# Fitting a minibinder to a putative pre-16S rRNA nuclease

The binder covers a patch of loops and helices on a putative pre-16S rRNA nuclease from Caldilineae. This surface is rich in arginine, with small polar side chains, a leucine and a proline in between.

Target sequence: MNPPETNPPGKLLAVDVGLARIGVAKCDPLGLAAHPLTVIHRTSRRADFAKLAQLVTEEEAQAVICGLPLNMDGSEGPQARSTRRWAERLAYALRTLVGRPIPVIFWDERLSTFAAQEWMAAHDLQRGQVAEDAVAAAVILQSYLDARRQPQPRDFGRIDLPPRDPAARDQDASKRTPIDRG

Starting binder, 94 residues: SEKLVKYYEKAAKLYKAKLAAEIEVKKLVKEGKKKEAIKILKDLVKANKKVVKQIENDIGDQDDEDKDDLQEIKSVLEGDIKLFKKMKKKVKAA

The predicted pose of the binder on its target:
Amino acid sequence: MNPPETNPPGKLLAVDVGLARIGVAKCDPLGLAAHPLTVIHRTSRRADFAKLAQLVTEEEAQAVICGLPLNMDGSEGPQARSTRRWAERLAYALRTLVGRPIPVIFWDERLSTFAAQEWMAAHDLQRGQVAEDAVAAAVILQSYLDARRQPQPRDFGRIDLPPRDPAARDQDASKRTPIDRG
Amino acid sequence: SEKLVKYYEKAAKLYKAKLAAEIEVKKLVKEGKKKEAIKILKDLVKANKKVVKQIENDIGDQDDEDKDDLQEIKSVLEGDIKLFKKMKKKVKAA
């Protein structure tokens, strides 16, 4: 099915947030197809957020789609609640590191891990690598892109931070390096 | 820190075991093998509790940011312990 020719939705990233790894995917500028991009091997939230901010900047992403690992019955379990807390902190980090608010949009992840595992089981007995996480992120992103082309009442939530106060930003920047003259 | 990376990896292994167990427990219950399903769930509770205790022993030595990350890992593992106990109750009732 060919998507309609409309104003592009903008460039997006998607993340599949695991406990040890974060799968990352991106879409084309027209928002038609999702592709695996990379896997971040987690070391700390701060370090992980710095890598994501770099990707957001390099890919010129306008938003990040964050997979929400719901229980199969659609309820939120411990992993989903942890993901929501992580995403809130990511939104704050991106605003600071990218210099503007980057929306973080939650999306249903229930079938993406299964779909990625089915693909890996069918093809990937020879691959001992972390490609599955990036594929899972691409499945999440593709599901989001497909749903956006149809009337969809589904909403898993989003985080939209206001722009940072310019006065507070200037104050924080002056604290990082001493000014050579006063 | 080195300890934070260690705990991310331990938690990831436990999460992988959780996903595999959800599949296997359903299969065993369908086959009428309740005792085997309950054993898997008991072992997962034990494994999660062990890592929770290790985090509790290590967390005081970490800086504030790493403490927050370790507390988040601990919270997820504790939530999974509750889930496994709930699943065990359901298997006994089936």

The binder's first helix lies against target Leu19, Arg42, Thr43, Ser44 and Gln79. Its third helix offers Glu65, Asp69 and Glu72 to target Arg46, Arg45 and Arg85, respectively.

Every structure and binding outcome here comes from prediction rather than measurement. Each design makes one substitution in the template, the best binder so far.

## The third helix, from the target's arginines to Pro78

Problem: What happens when we change binder glutamate 72 to tyrosine?

Solution: The design ranks worse. Glu72 forms a hydrogen bond with target Ser82 and a salt bridge with Arg85. Tyrosine lacks the charge for that bridge, which may explain why the binder is no longer placed reliably.

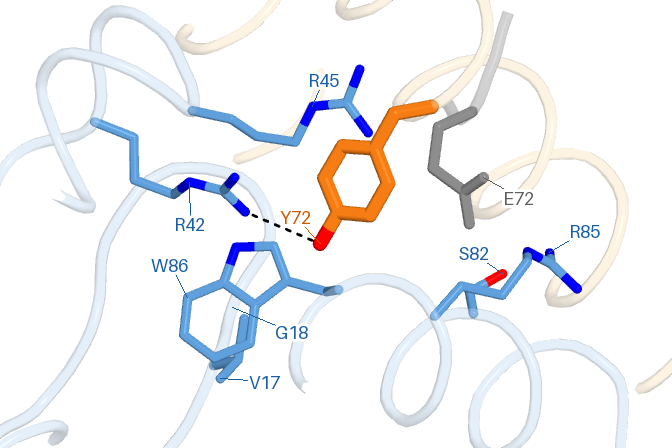
Glutamate 72 (gray) to tyrosine (orange), with target residues including Ser82 and Arg85 in blue. Only one of the repeated predictions is pictured each time, with dashes for its possible hydrogen bonds; the discussion ignores those that don't recur across predictions.

Problem: Does changing aspartate 80 to glutamate matter?

Solution: Predicted affinity is higher, and Glu80 enters the template. Both side chains only graze target Pro78. Elsewhere, the backbone of binder Asp68 gains a hydrogen bond to target Arg45, so the benefit may be indirect.

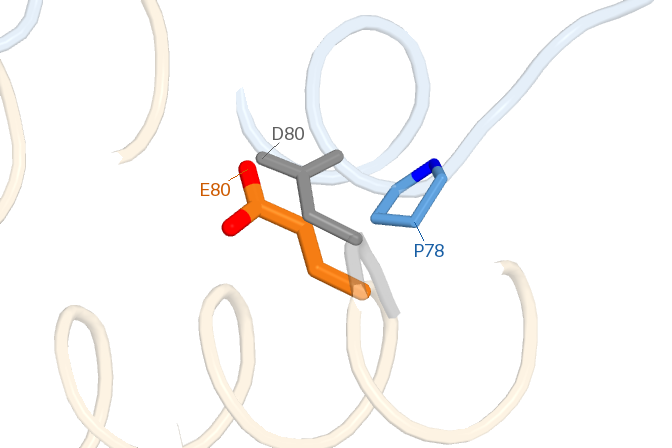
Aspartate 80 to glutamate, beside target Pro78.

Problem: How about leucine 83 to isoleucine?

Solution: The ranking is about the same, so leucine stays. Isoleucine rests against target Pro78, whereas leucine has no lasting contact, but that touch alone seems to add little.

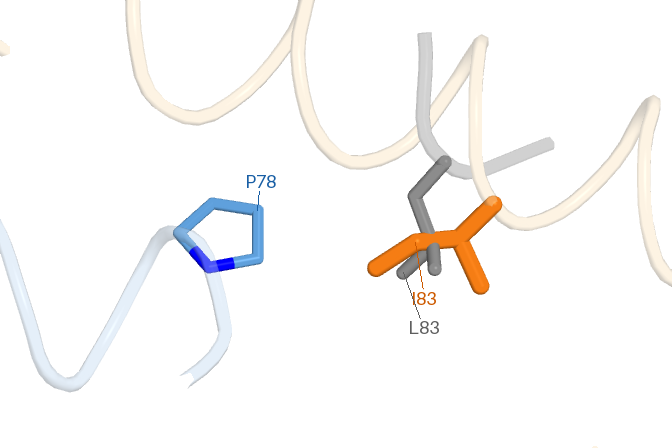
Leucine 83 to isoleucine, with target Pro78.

Problem: What does a charge reversal, glutamate 80 to arginine, do?

Solution: It is expected to reduce affinity sharply. Glutamate brushes target Pro78, while arginine leaves the binding arrangement uncertain. A long, positive side chain may be unwelcome near so many target arginines.

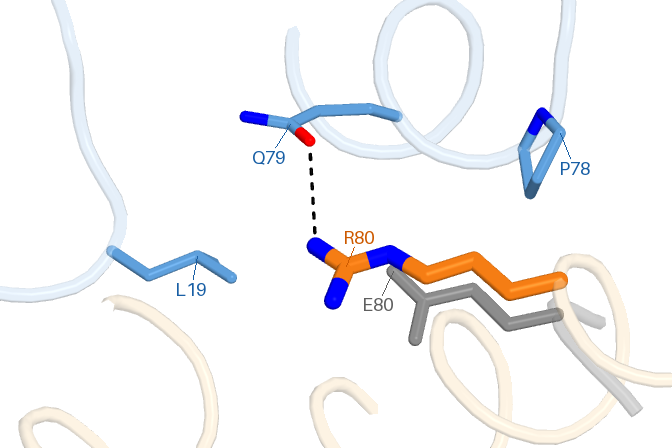
Glutamate 80 to arginine, with target Leu19, Pro78 and Gln79.

Problem: What follows from changing aspartate 64 to glutamate?

Solution: Predicted affinity holds level, and the template keeps aspartate. Neither residue touches the target consistently, and the charge is unchanged.

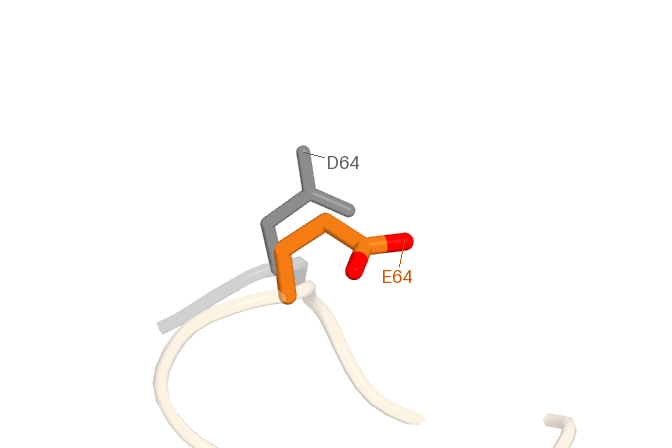
Aspartate 64 to glutamate, with no target residue near enough to draw.

Problem: How does glutamate 65 to leucine fare?

Solution: It ranks alongside the template and is not adopted. Both residues lie against target Arg46, but only glutamate forms a salt bridge. That bridge appears dispensable when the packing remains.

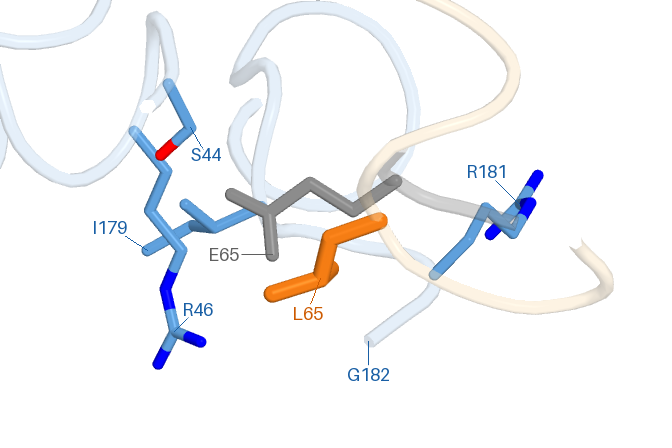
Glutamate 65 to leucine, with target residues including Ser44 and Arg46.

Problem: What if we change leucine 83 to glutamate?

Solution: This is predicted to improve binding, and Glu83 is carried forward. Unlike leucine, it settles against target Pro78. Since isoleucine does so without benefit, the gain plausibly comes from adding negative charge near a positive surface, although Glu83 forms no salt bridge.

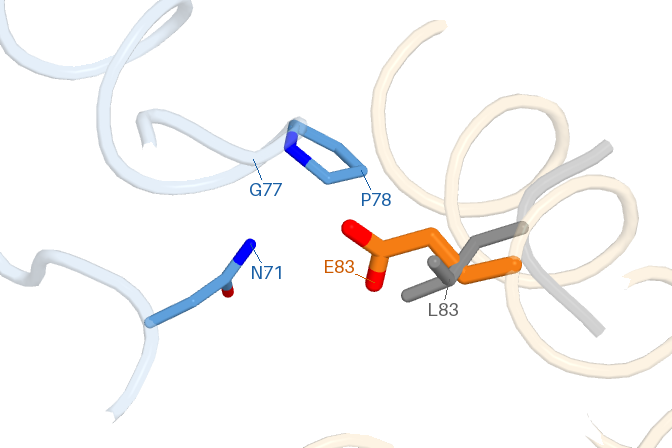
Leucine 83 to glutamate, near target Asn71, Gly77 and Pro78.

Problem: What is the effect of glycine 79 to serine?

Solution: The design ranks far worse. Glycine just reaches target Pro78, and with serine no dependable complex emerges. There may be too little room here for even a small side chain.

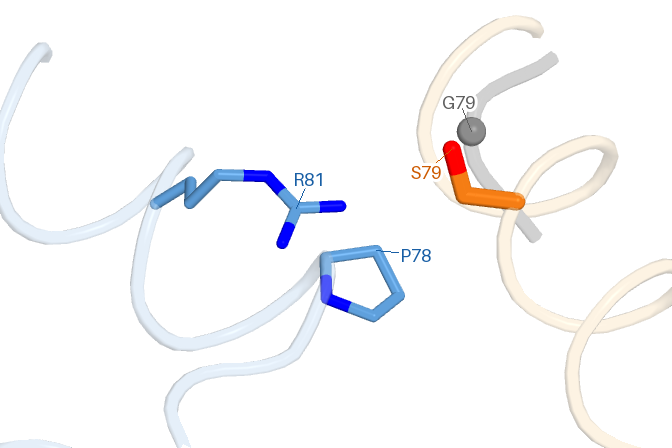
Glycine 79 to serine, with target Pro78 and Arg81.

Problem: Where does glutamate 83 to tyrosine lead?

Solution: Predicted affinity is lower. The ring contacts target Asn71 instead of Pro78, while binder Glu80 closes in on Pro78. Losing the negative charge may outweigh these new contacts.

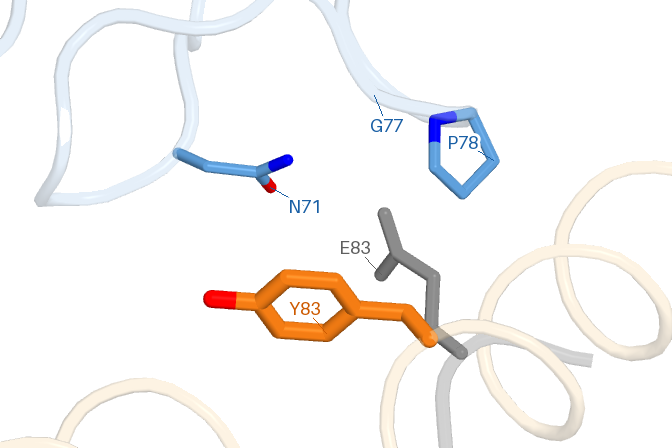
Glutamate 83 to tyrosine, near target Asn71, Gly77 and Pro78.

## Along the first helix and across to target Arg85

Problem: On the first helix, what does lysine 18 to phenylalanine do?

Solution: It is expected to hurt considerably. Lysine has no persistent partner on the target, and phenylalanine only skims target Asn71. These contacts do not explain the large drop.

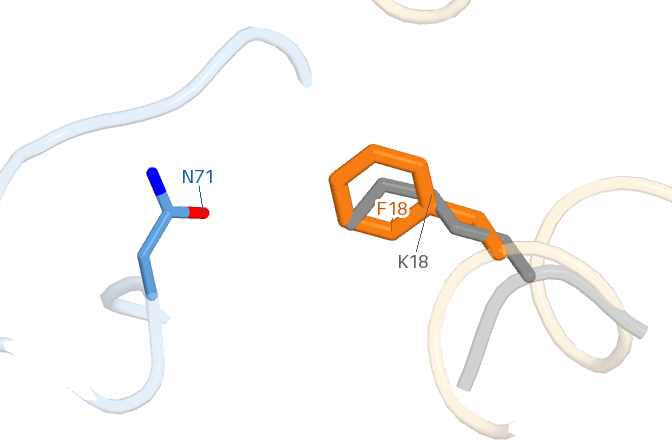
Lysine 18 to phenylalanine, beside target Asn71.

Problem: How does the binder respond to leucine 4 to tyrosine?

Solution: Predicted affinity is much lower. Leucine sits against target Ser44, whereas tyrosine meets Thr43 and hydrogen bonds to Arg42. The binder shifts, and its Tyr15 and Lys18 gain hydrogen bonds to the target's Pro69 backbone and Asn71, respectively.

Meanwhile, binder Tyr8, Ala12 and Tyr15 lose their packing against target Thr43, Ala20 and Leu19. The larger ring seems to lever the helix out of place, at a cost the new bonds cannot repay.

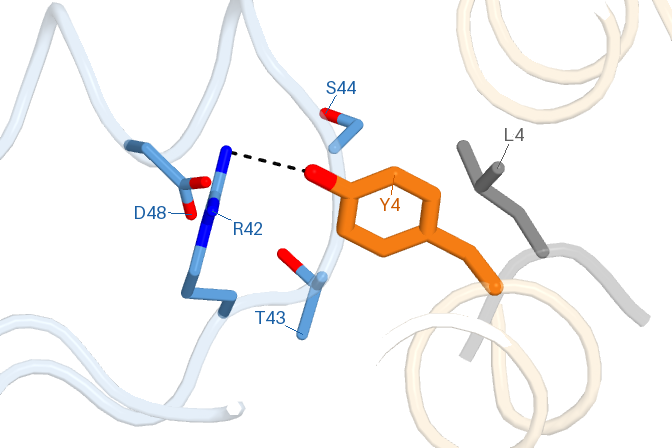
Leucine 4 to tyrosine, with target Arg42, Thr43, Ser44 and Asp48.

Problem: Back on the third helix, what about glutamate 72 to methionine?

Solution: The substitution is predicted to impair binding severely. The binder's placement becomes uncertain, and methionine cannot reproduce glutamate's bonds to target Ser82 and Arg85. Together with the tyrosine result, this suggests that the carboxylate itself matters.

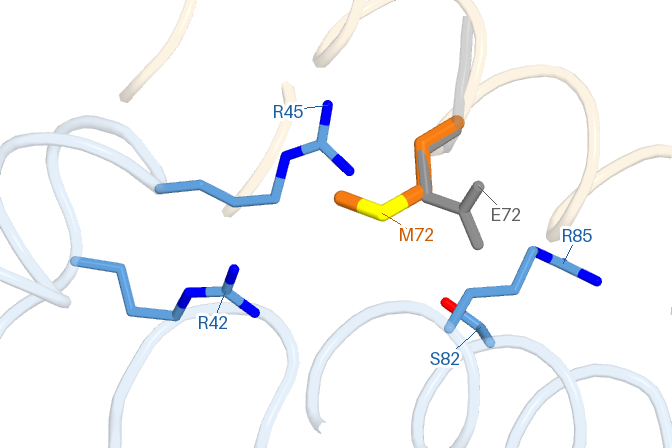
Glutamate 72 to methionine, overlaid on the template's pose, with target Arg42, Arg45, Ser82 and Arg85.

Problem: What comes of changing lysine 18 to isoleucine?

Solution: It ranks far below the template. Lysine makes no regular target contact, yet isoleucine yields no trustworthy complex. Both hydrophobic replacements fare poorly, perhaps through an effect on the binder itself, but the contacts give no reason.

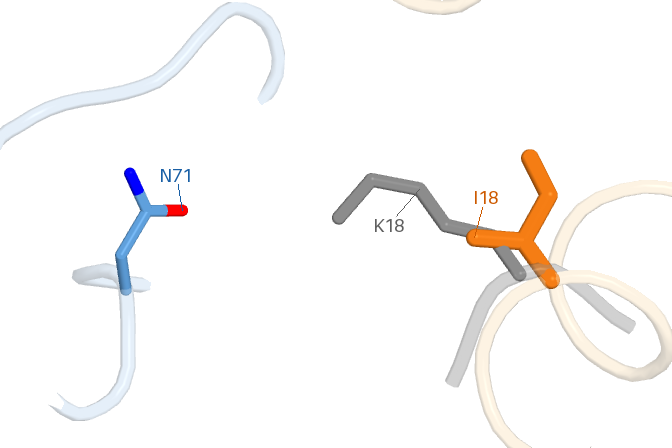
Lysine 18 to isoleucine, near target Asn71.

## Around target Leu19, Thr43 and Arg45

Problem: What happens with tyrosine 8 to arginine?

Solution: It is expected to enhance affinity greatly, and Arg8 joins the template. Tyrosine lies against target Leu19, Arg42 and Thr43. Arginine packs against Leu19, Ala20 and Arg42, and hydrogen bonds to the backbones of Leu19 and Thr43. Its tip carries several hydrogen bond donors, and bridging two loops probably outweighs repulsion from nearby target Arg42.

Binder Glu9 also gains a salt bridge to target Arg21, and binder Glu65 a hydrogen bond to target Ser44. In exchange, binder Ala12 and Tyr15 lose their packing against target Ala20 and Leu19.

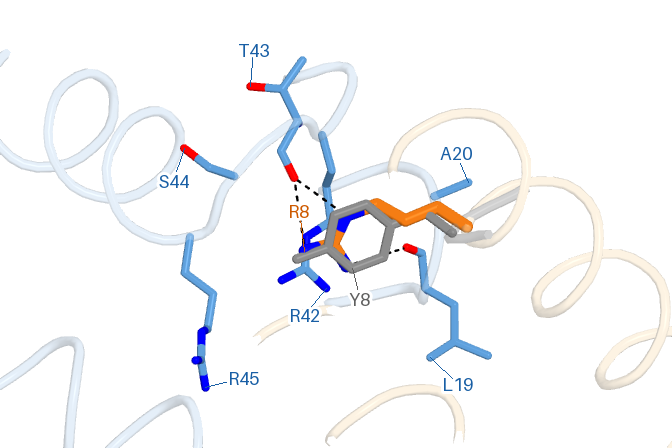
Tyrosine 8 to arginine, among target residues including Leu19, Ala20, Arg42 and Thr43.

Problem: Does aspartate 68 to glutamate make a difference?

Solution: Predicted affinity is essentially unchanged, so aspartate remains. The longer side chain turns a glancing contact with target Arg45 into a salt bridge, but binder Glu65 loses its hold on target Ser44. The two effects may cancel.

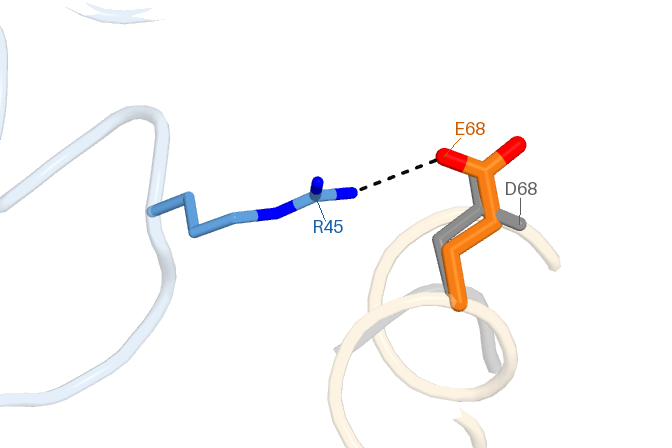
Aspartate 68 to glutamate, beside target Arg45.

Problem: How does arginine 8 to phenylalanine compare?

Solution: This design ranks much worse. The ring touches target Leu19, Arg42, Thr43 and Ser44 but cannot donate arginine's hydrogen bonds. Binder Glu9 and Glu65 also lose their bonds to target Arg21 and Ser44. Extra packing by binder Ala12 and Val76 apparently cannot replace this polar network.

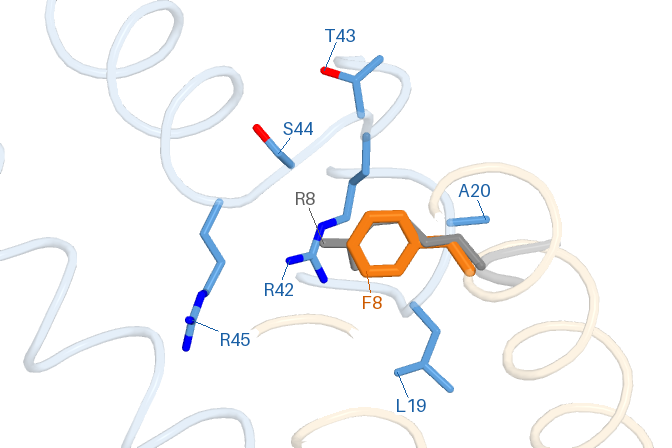
Arginine 8 to phenylalanine, with target residues including Leu19, Arg42, Thr43 and Ser44.

Problem: What is the result of alanine 11 to leucine?

Solution: Predicted affinity falls steeply. Alanine fits against target Leu19, while leucine only brushes Gly18 and Gln79. Binder Glu22 and Val76 gain contacts, but binder Val5 leaves target Thr43, Arg8 loses its bond to target Leu19, and Glu65 its bridge to target Arg46. The added bulk probably prevents a close fit.

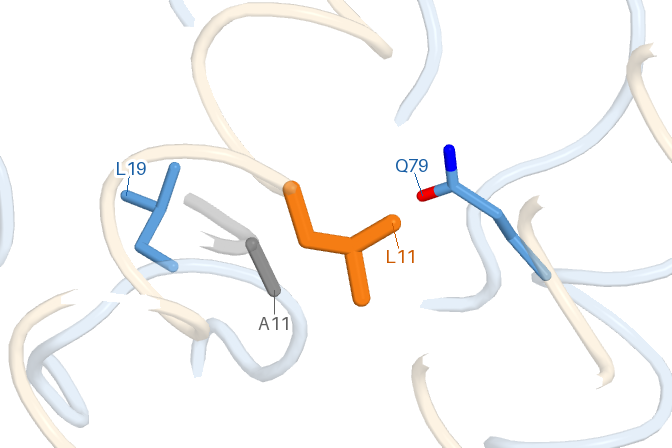
Alanine 11 to leucine, with target Leu19 and Gln79.

## The whole interface

The best design combines aspartate 80 to glutamate, leucine 83 to glutamate and tyrosine 8 to arginine. It ranks far better than the starting binder, and its interface is predicted with confidence.

Final binder: SEKLVKYREKAAKLYKAKLAAEIEVKKLVKEGKKKEAIKILKDLVKANKKVVKQIENDIGDQDDEDKDDLQEIKSVLEGEIKEFKKMKKKVKAA

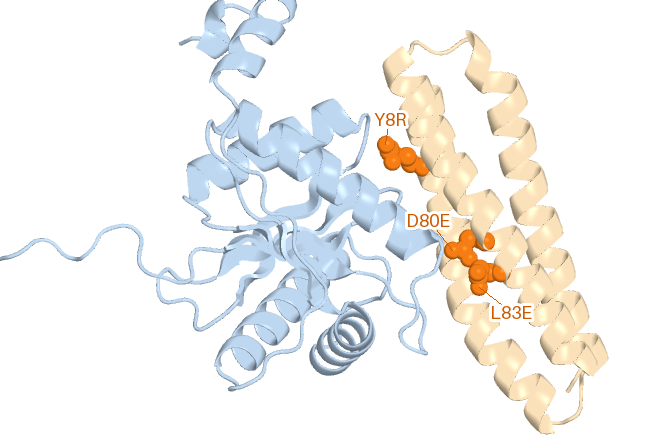
The final complex, with the target in pale blue, the binder in pale orange and the substituted side chains as orange spheres.

On the binder's first helix, the predictions favor arginine over an aromatic ring at position 8, where it bonds to the backbone of two target loops. Beside it, Glu9 pairs with target Arg21. They also favor keeping Leu4 and Ala11 over bulkier residues, and Lys18 over hydrophobic ones.

On the third helix, they favor acidic side chains: Glu72 facing target Ser82 and Arg85, and Glu80 and Glu83 beside target Pro78. Binder Asp69 pairs with target Arg45, though it is never varied, while positions 64, 65 and 68 tolerate the substitutions tried. The changes to avoid, by these predictions, are removing the negative charge at 72 or 83, reversing it at 80, and adding a side chain at Gly79.